# Fitting a nanobody to a copper-binding protein

How does a binder grip a surface made largely of loops and short strands? This site on a copper-binding protein from Pseudomonas aeruginosa mixes greasy side chains, a positively charged arginine and exposed backbone. A nanobody must cover the hydrophobic parts without stranding polar groups that would otherwise bond to water. All structures and binding effects here are computed, not measured.

The target: MKTRYLYATLLLALTFGAQAETMPGMAMEDMQTQQAAATATAEGTVKAIAPDRASITVAHGAVPTLRWPPMTMRFKITPEQSHGLTVGDRVTFDFRVDAGAASIVAIRRQ

The starting nanobody: QVQLVESGGGLVQAGGSLRLSCVVSGSFSLILSIGWYRQAPGKQRELVAAIILDSFTAYVDSVKGRFTISKDNAKKTVYLQMNSLKPEDTADYFCNLATSSGRIEDVWGQGTQVTVSS

Numbering runs sequentially along each chain, without an antibody scheme. Each mutant is compared with the baseline, the best design so far, and its replacements are kept only if it becomes the new baseline.

## CDR1 and CDR2 on the hydrophobic patch

What does L to Y at position 32 do? This CDR1 leucine rests on target L66, and its backbone hydrogen-bonds to target W68.

Result: Predicted affinity is about the same. Tyrosine keeps both interactions and reaches target V97, but the binder shifts and its L30 leaves target A36 and A37. Gains and losses may cancel.

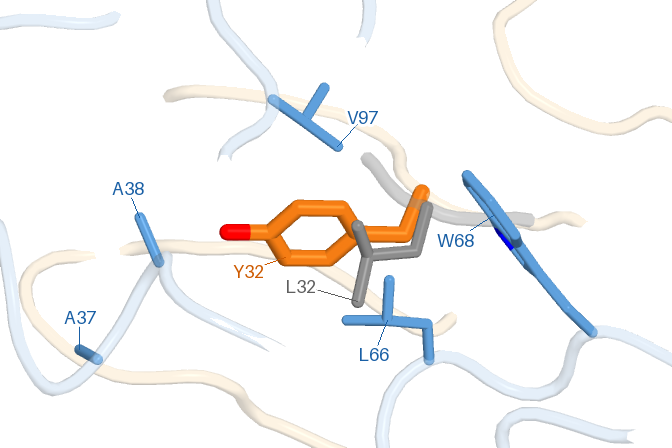
L to Y at position 32 near target L66, W68 and V97, with the old side chain gray, the new one orange and target residues blue. Throughout, dashed lines are the polar contacts of just the one model drawn; the discussion ignores those that don't recur across predictions.

How about L to F at position 53? This CDR2 leucine lies against target W68 and V97.

Result: Computed binding goes down. The ring adds target M73, G100, A101 and A102, yet the nanobody moves and its A98 loses target R67. A rigid ring may fit here only by displacing the rest of the interface.

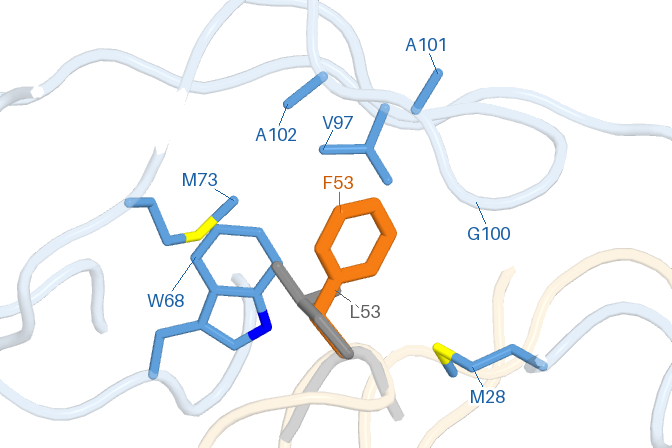
L to F at position 53, with target W68, M73, V97 and A102.

What follows from L to S at position 53 with R to Y at position 103? The leucine covers target W68 and V97, while the CDR3 arginine has no lasting partner.

Result: Predicted affinity is far lower, and no reliable binding pose emerges. A small, polar serine would plausibly leave the hydrophobic patch uncovered, though the tyrosine could share the blame.

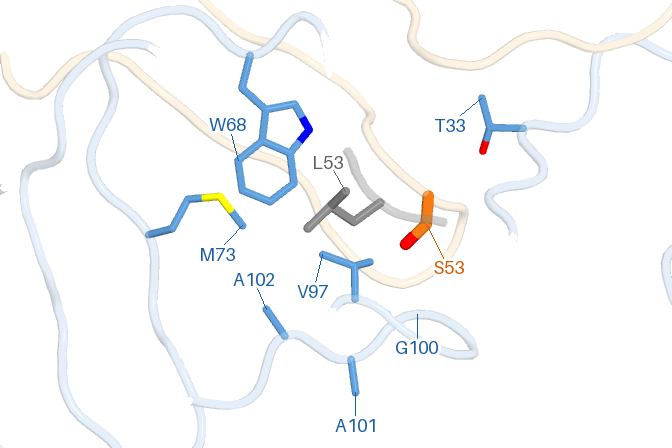
L to S at position 53, with target W68, M73 and V97.

What about F to V at position 28 with L to I at position 30? Binder F28 makes no consistent contact, whereas L30 touches target A36, A37 and V97.

Result: The pair is predicted to be tolerated. V28 stays unengaged and I30 retains only target A36. In the shifted pose, binder L32 picks up target V97 and binder L53 reaches target A102, perhaps compensating.

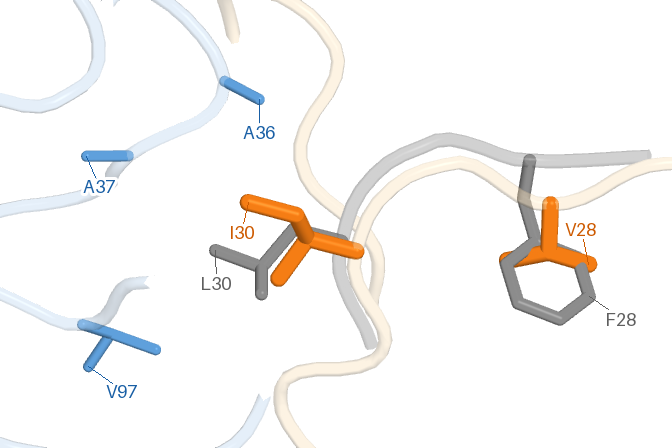
L to I at position 30 and F to V at position 28, with target A36, A37 and V97.

What happens with G to Y at position 26? This glycine, at the start of CDR1, has no stable contact with the target.

Result: The replacement is predicted to be severely damaging, leaving no trustworthy pose. Contacts do not explain this. Glycine allows backbone angles that other residues disfavor, so it may be needed to shape the loop.

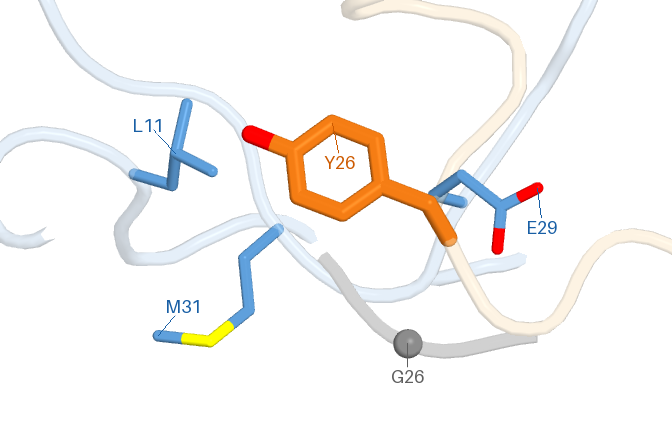
G to Y at position 26, laid onto the baseline's pose, with target L11, E29 and M31.

## Along the target's arginine and proline loop

How does A to H at position 58 fare? This CDR2 alanine sits against target P69.

Result: Computed binding goes up, and the H58 mutant becomes the baseline. Histidine also rests on P69, probably offering the proline a broader face. As the binder settles differently, its L32 gains target A38 and V97, and its S33 hydrogen-bonds to the backbone of target R67. Binder I104 and D106 lose their packing against that arginine.

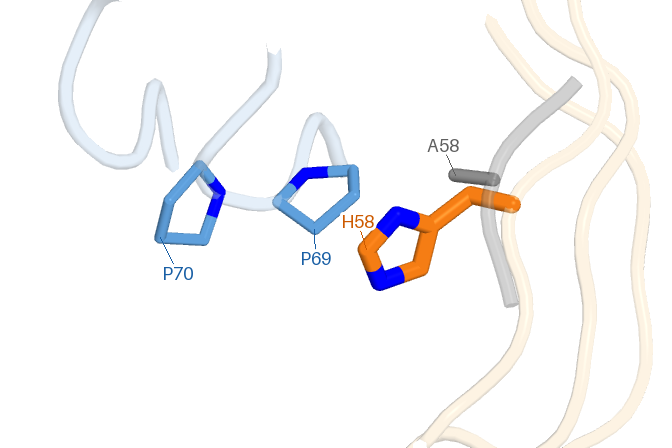
A to H at position 58, with target P69 and P70.

What comes of I to V at position 52 with G to Y at position 102? The isoleucine contacts target W68 and M71, and the glycine shares a backbone hydrogen bond with target Q35.

Result: Predicted affinity holds steady. Valine keeps both partners and adds target M73, while tyrosine gives up the hydrogen bond and only grazes target Q34. The effects may offset each other, and neither replacement is kept.

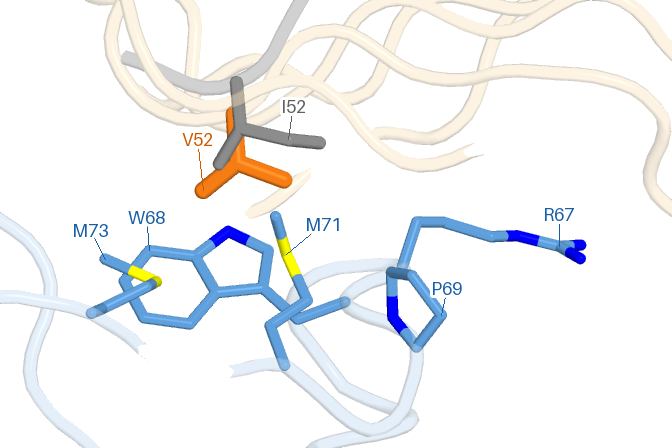
I to V at position 52, with target W68, M71 and M73.

And I to V at position 52 with A to V at position 98? Binder I52 touches target W68 and M71, and A98 in CDR3 touches target R67.

Result: This pair is predicted to boost binding, and both valines join the baseline. V52 keeps the same partners, while V98 spans target L66 and R67. Binder D106 and W108 now pack against R67, and the hydrogen bond from binder S33 moves to the target's L66 backbone. Better filling beside the arginine's hydrocarbon stem is a plausible reason, but neither valine is tested alone.

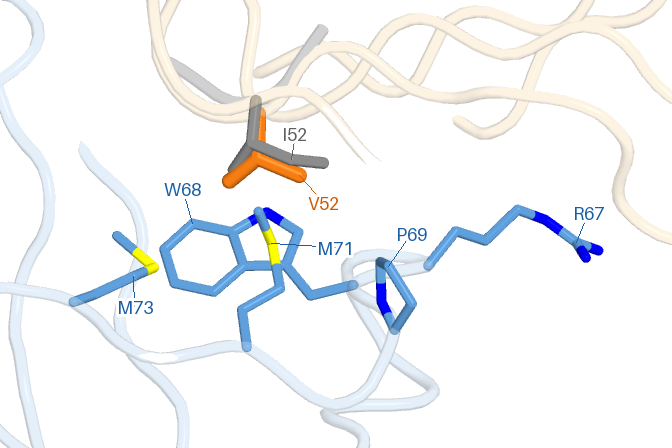
I to V at position 52, with target R67, W68, M71 and M73.

## The methionine strand and the alanine stretch

What is the effect of F to N at position 56 with S to L at position 100? Binder F56 lies on target M71 and M73, and S100 hydrogen-bonds to the backbone of target A37.

Result: Predicted affinity is lower. Asparagine retains only M73. Leucine touches target A36, A37 and A38 but has no hydroxyl for the hydrogen bond, and the shifted binder loses CDR1 contacts. Either replacement could be responsible.

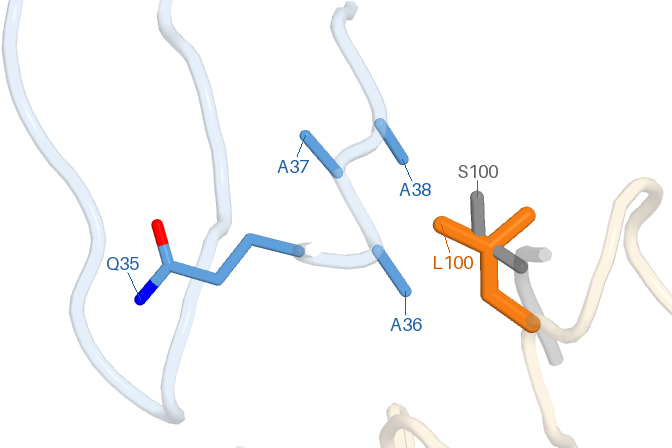
S to L at position 100, with target A36, A37 and A38.

Does H to Y at position 58 matter? The histidine leans on target P69.

Result: Computed binding is essentially unchanged, so histidine stays. Tyrosine covers the same proline, although binder F56 slips off target M71. Either flat ring seems to suit this spot.

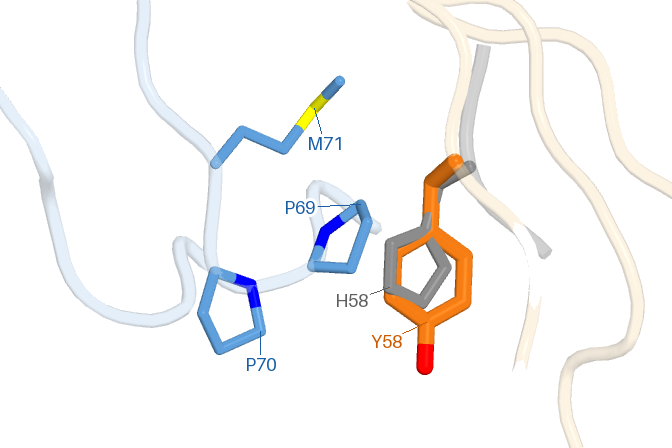
H to Y at position 58, with target P69, P70 and M71.

What about S to K at position 29 with S to L at position 100? Binder S29 just brushes target A36, while S100 bonds to the target's A37 backbone.

Result: The combination is predicted to diminish binding. Lysine remains peripheral. Leucine again trades the hydrogen bond for packing, and the pose moves, drawing binder L30 off target A37 and V97 and binder L32 off target A38. Suspicion falls on the leucine that both such mutants share.

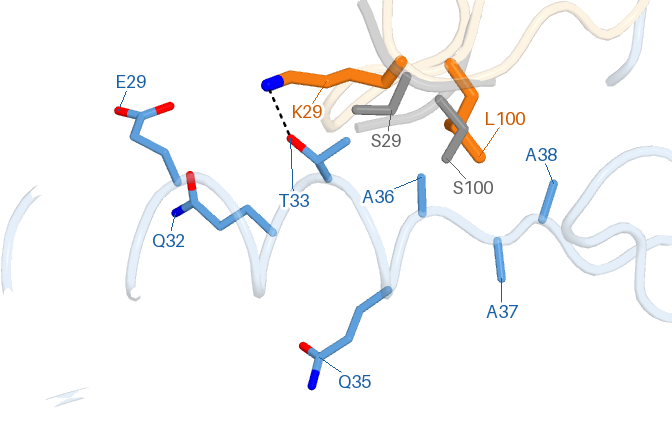
S to L at position 100 and S to K at position 29, with target A36, A37 and A38.

Where do L to T at position 30 and I to G at position 104 lead? Binder L30 meets target A36, A37 and V97, and I104 meets target A38 and L66.

Result: Computed binding goes down. Threonine merely skims target A99 and G100, glycine hardly reaches target T65, and binder S100 loses its hydrogen bond as the pose changes. Removing hydrophobic bulk is the likely cost, though its split between the two positions is unknown.

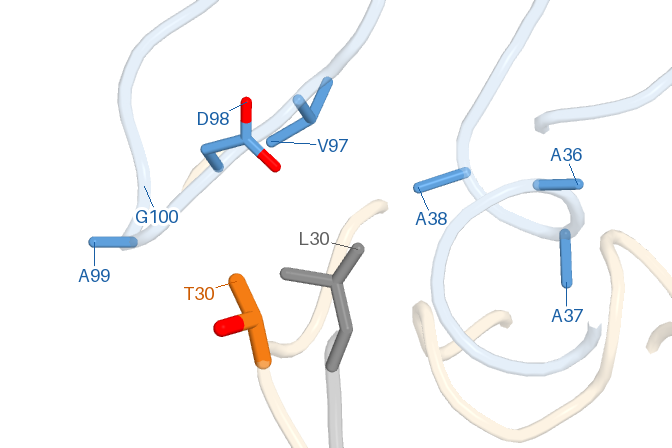
L to T at position 30, with target A36, V97, A99 and G100.

What does F to N at position 56 do alone? The phenylalanine spans target M71 and M73.

Result: It is predicted to be tolerated, and the baseline stands. Asparagine holds only M73, and binder S33, V98 and I104 lose some contacts. The ring appears dispensable, which further implicates L100 in the earlier pairing.

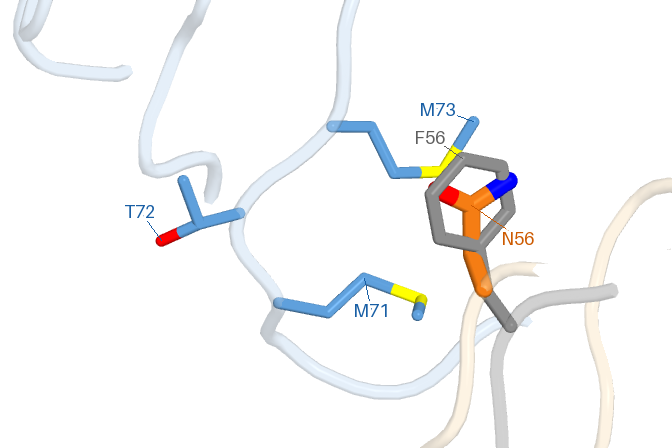
F to N at position 56, with target M71, T72 and M73.

## Around the target's L66, R67 and W68

How does S to T at position 33 fare alongside F to N at position 56? Binder S33 hydrogen-bonds to the target's L66 backbone, and F56 covers target M71 and M73.

Result: Predicted affinity is higher, and both replacements enter the baseline. Threonine keeps the bond to L66 and also packs against and hydrogen-bonds to target W68, while binder L32 loses its own backbone bond to W68. N56 touches only M73 and is neutral alone, so the gain probably comes from threonine, which adds a methyl group without sacrificing the hydroxyl.

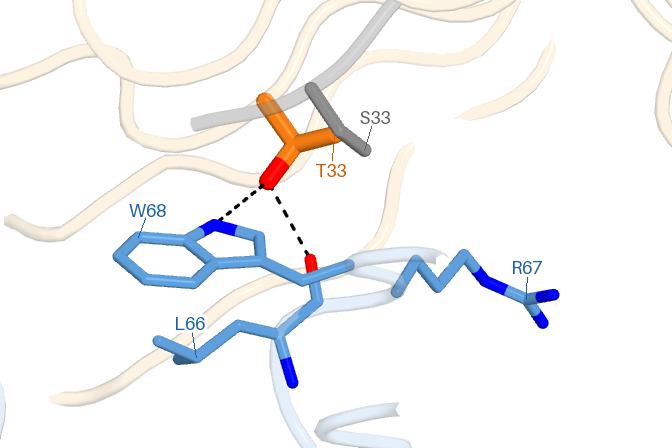
S to T at position 33, with target L66, R67 and W68.

What happens with R to Y at position 103 and D to W at position 106? Binder R103 has no regular partner, while D106 packs against target R67 and forms a salt bridge with it.

Result: The mutant is predicted to be damaging to binding. Tyrosine scarcely meets target A37. In a shifted pose, tryptophan lies against target T65 and R67 and hydrogen-bonds to the T65 backbone, but the salt bridge is gone. Lost charge pairing is a likely cause, although Y103 also appears in an earlier unfavorable mutant.

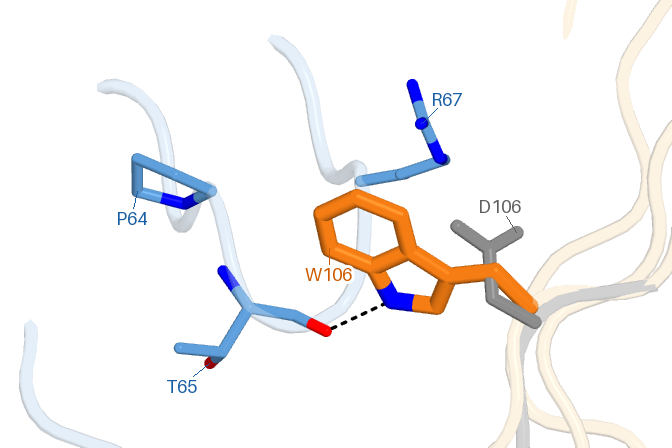
D to W at position 106, with target P64, T65 and R67.

What about S to A at position 27 with D to E at position 106? Binder S27 makes no steady contact, and D106 pairs with target R67.

Result: Computed binding stays level, so the baseline is retained. A27 remains uninvolved, and glutamate preserves the salt bridge, though binder W108 leaves R67. The negative charge seems to matter more than the side chain's length.

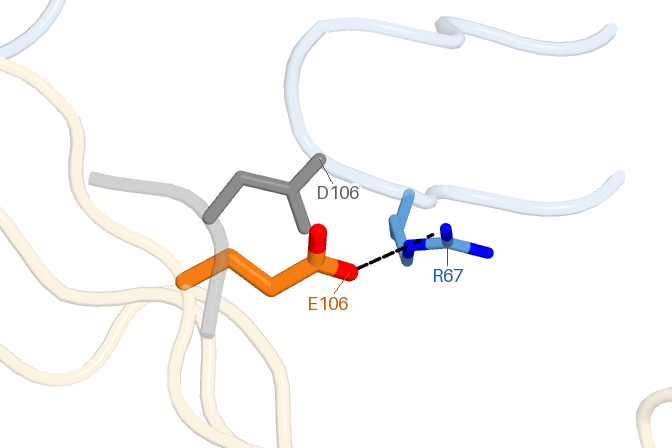
D to E at position 106, with target R67.

What do L to F at position 30 and L to V at position 32 do together? Binder L30 touches target A36 and V97, and L32 touches target A38 and V97.

Result: The pair is predicted to be advantageous and becomes the baseline. Phenylalanine lies along target V97, D98 and A99, while valine nestles among target L66, W68 and V97. The pose shifts: binder L53 gains target G100 and A101, and binder S100 loses a hydrogen bond, by now to target A36. The larger and smaller side chains may complement each other, but their contributions cannot be separated.

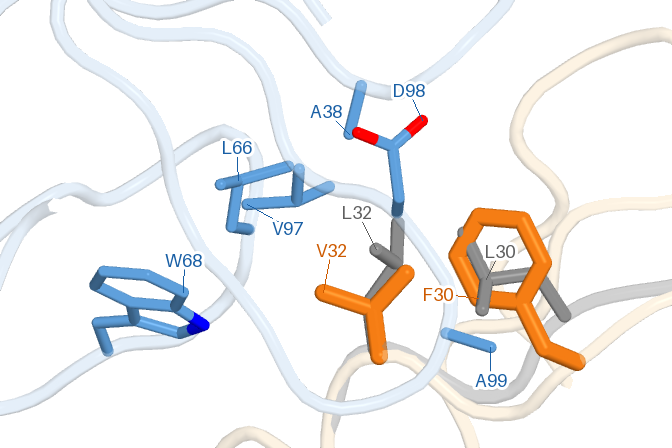
L to F at position 30 and L to V at position 32, with target L66, W68, V97, D98 and A99.

## What this target wants

The best design carries F30, V32, T33, V52, N56, H58 and V98. Its interface is modelled with confidence, and its predicted affinity is far higher than the starting nanobody's.

Its sequence: QVQLVESGGGLVQAGGSLRLSCVVSGSFSFIVTIGWYRQAPGKQRELVAAIVLDSNTHYVDSVKGRFTISKDNAKKTVYLQMNSLKPEDTADYFCNLVTSSGRIEDVWGQGTQVTVSS

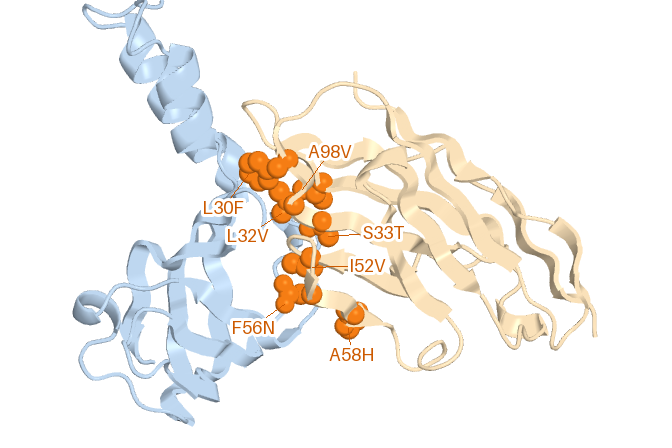
The whole final complex, with the target pale blue, the binder pale orange and side chains that differ from the start as orange spheres.

The predictions favor well-fitted hydrophobic cover over target L66, W68, M71, M73 and V97. The binder supplies it with an aromatic ring at 30, valines at 32 and 52, and leucine at 53. Threonine at 33 combines packing with hydrogen bonds to target L66 and W68. Target P69 suits a flat ring at binder position 58, with binder L47 alongside, while position 56 needs no ring. Target R67 is best served by an acid at binder position 106, flanked by V98 and W108.

The models argue against tyrosine in place of binder G26 and phenylalanine at 53. Less certainly, because these replacements come in pairs, they disfavor serine at 53, leucine at 100, trimming the hydrophobic side chains at 30 and 104, and losing the charge at 106. Extra contacts at one position appear useful only when the rest of the interface still fits.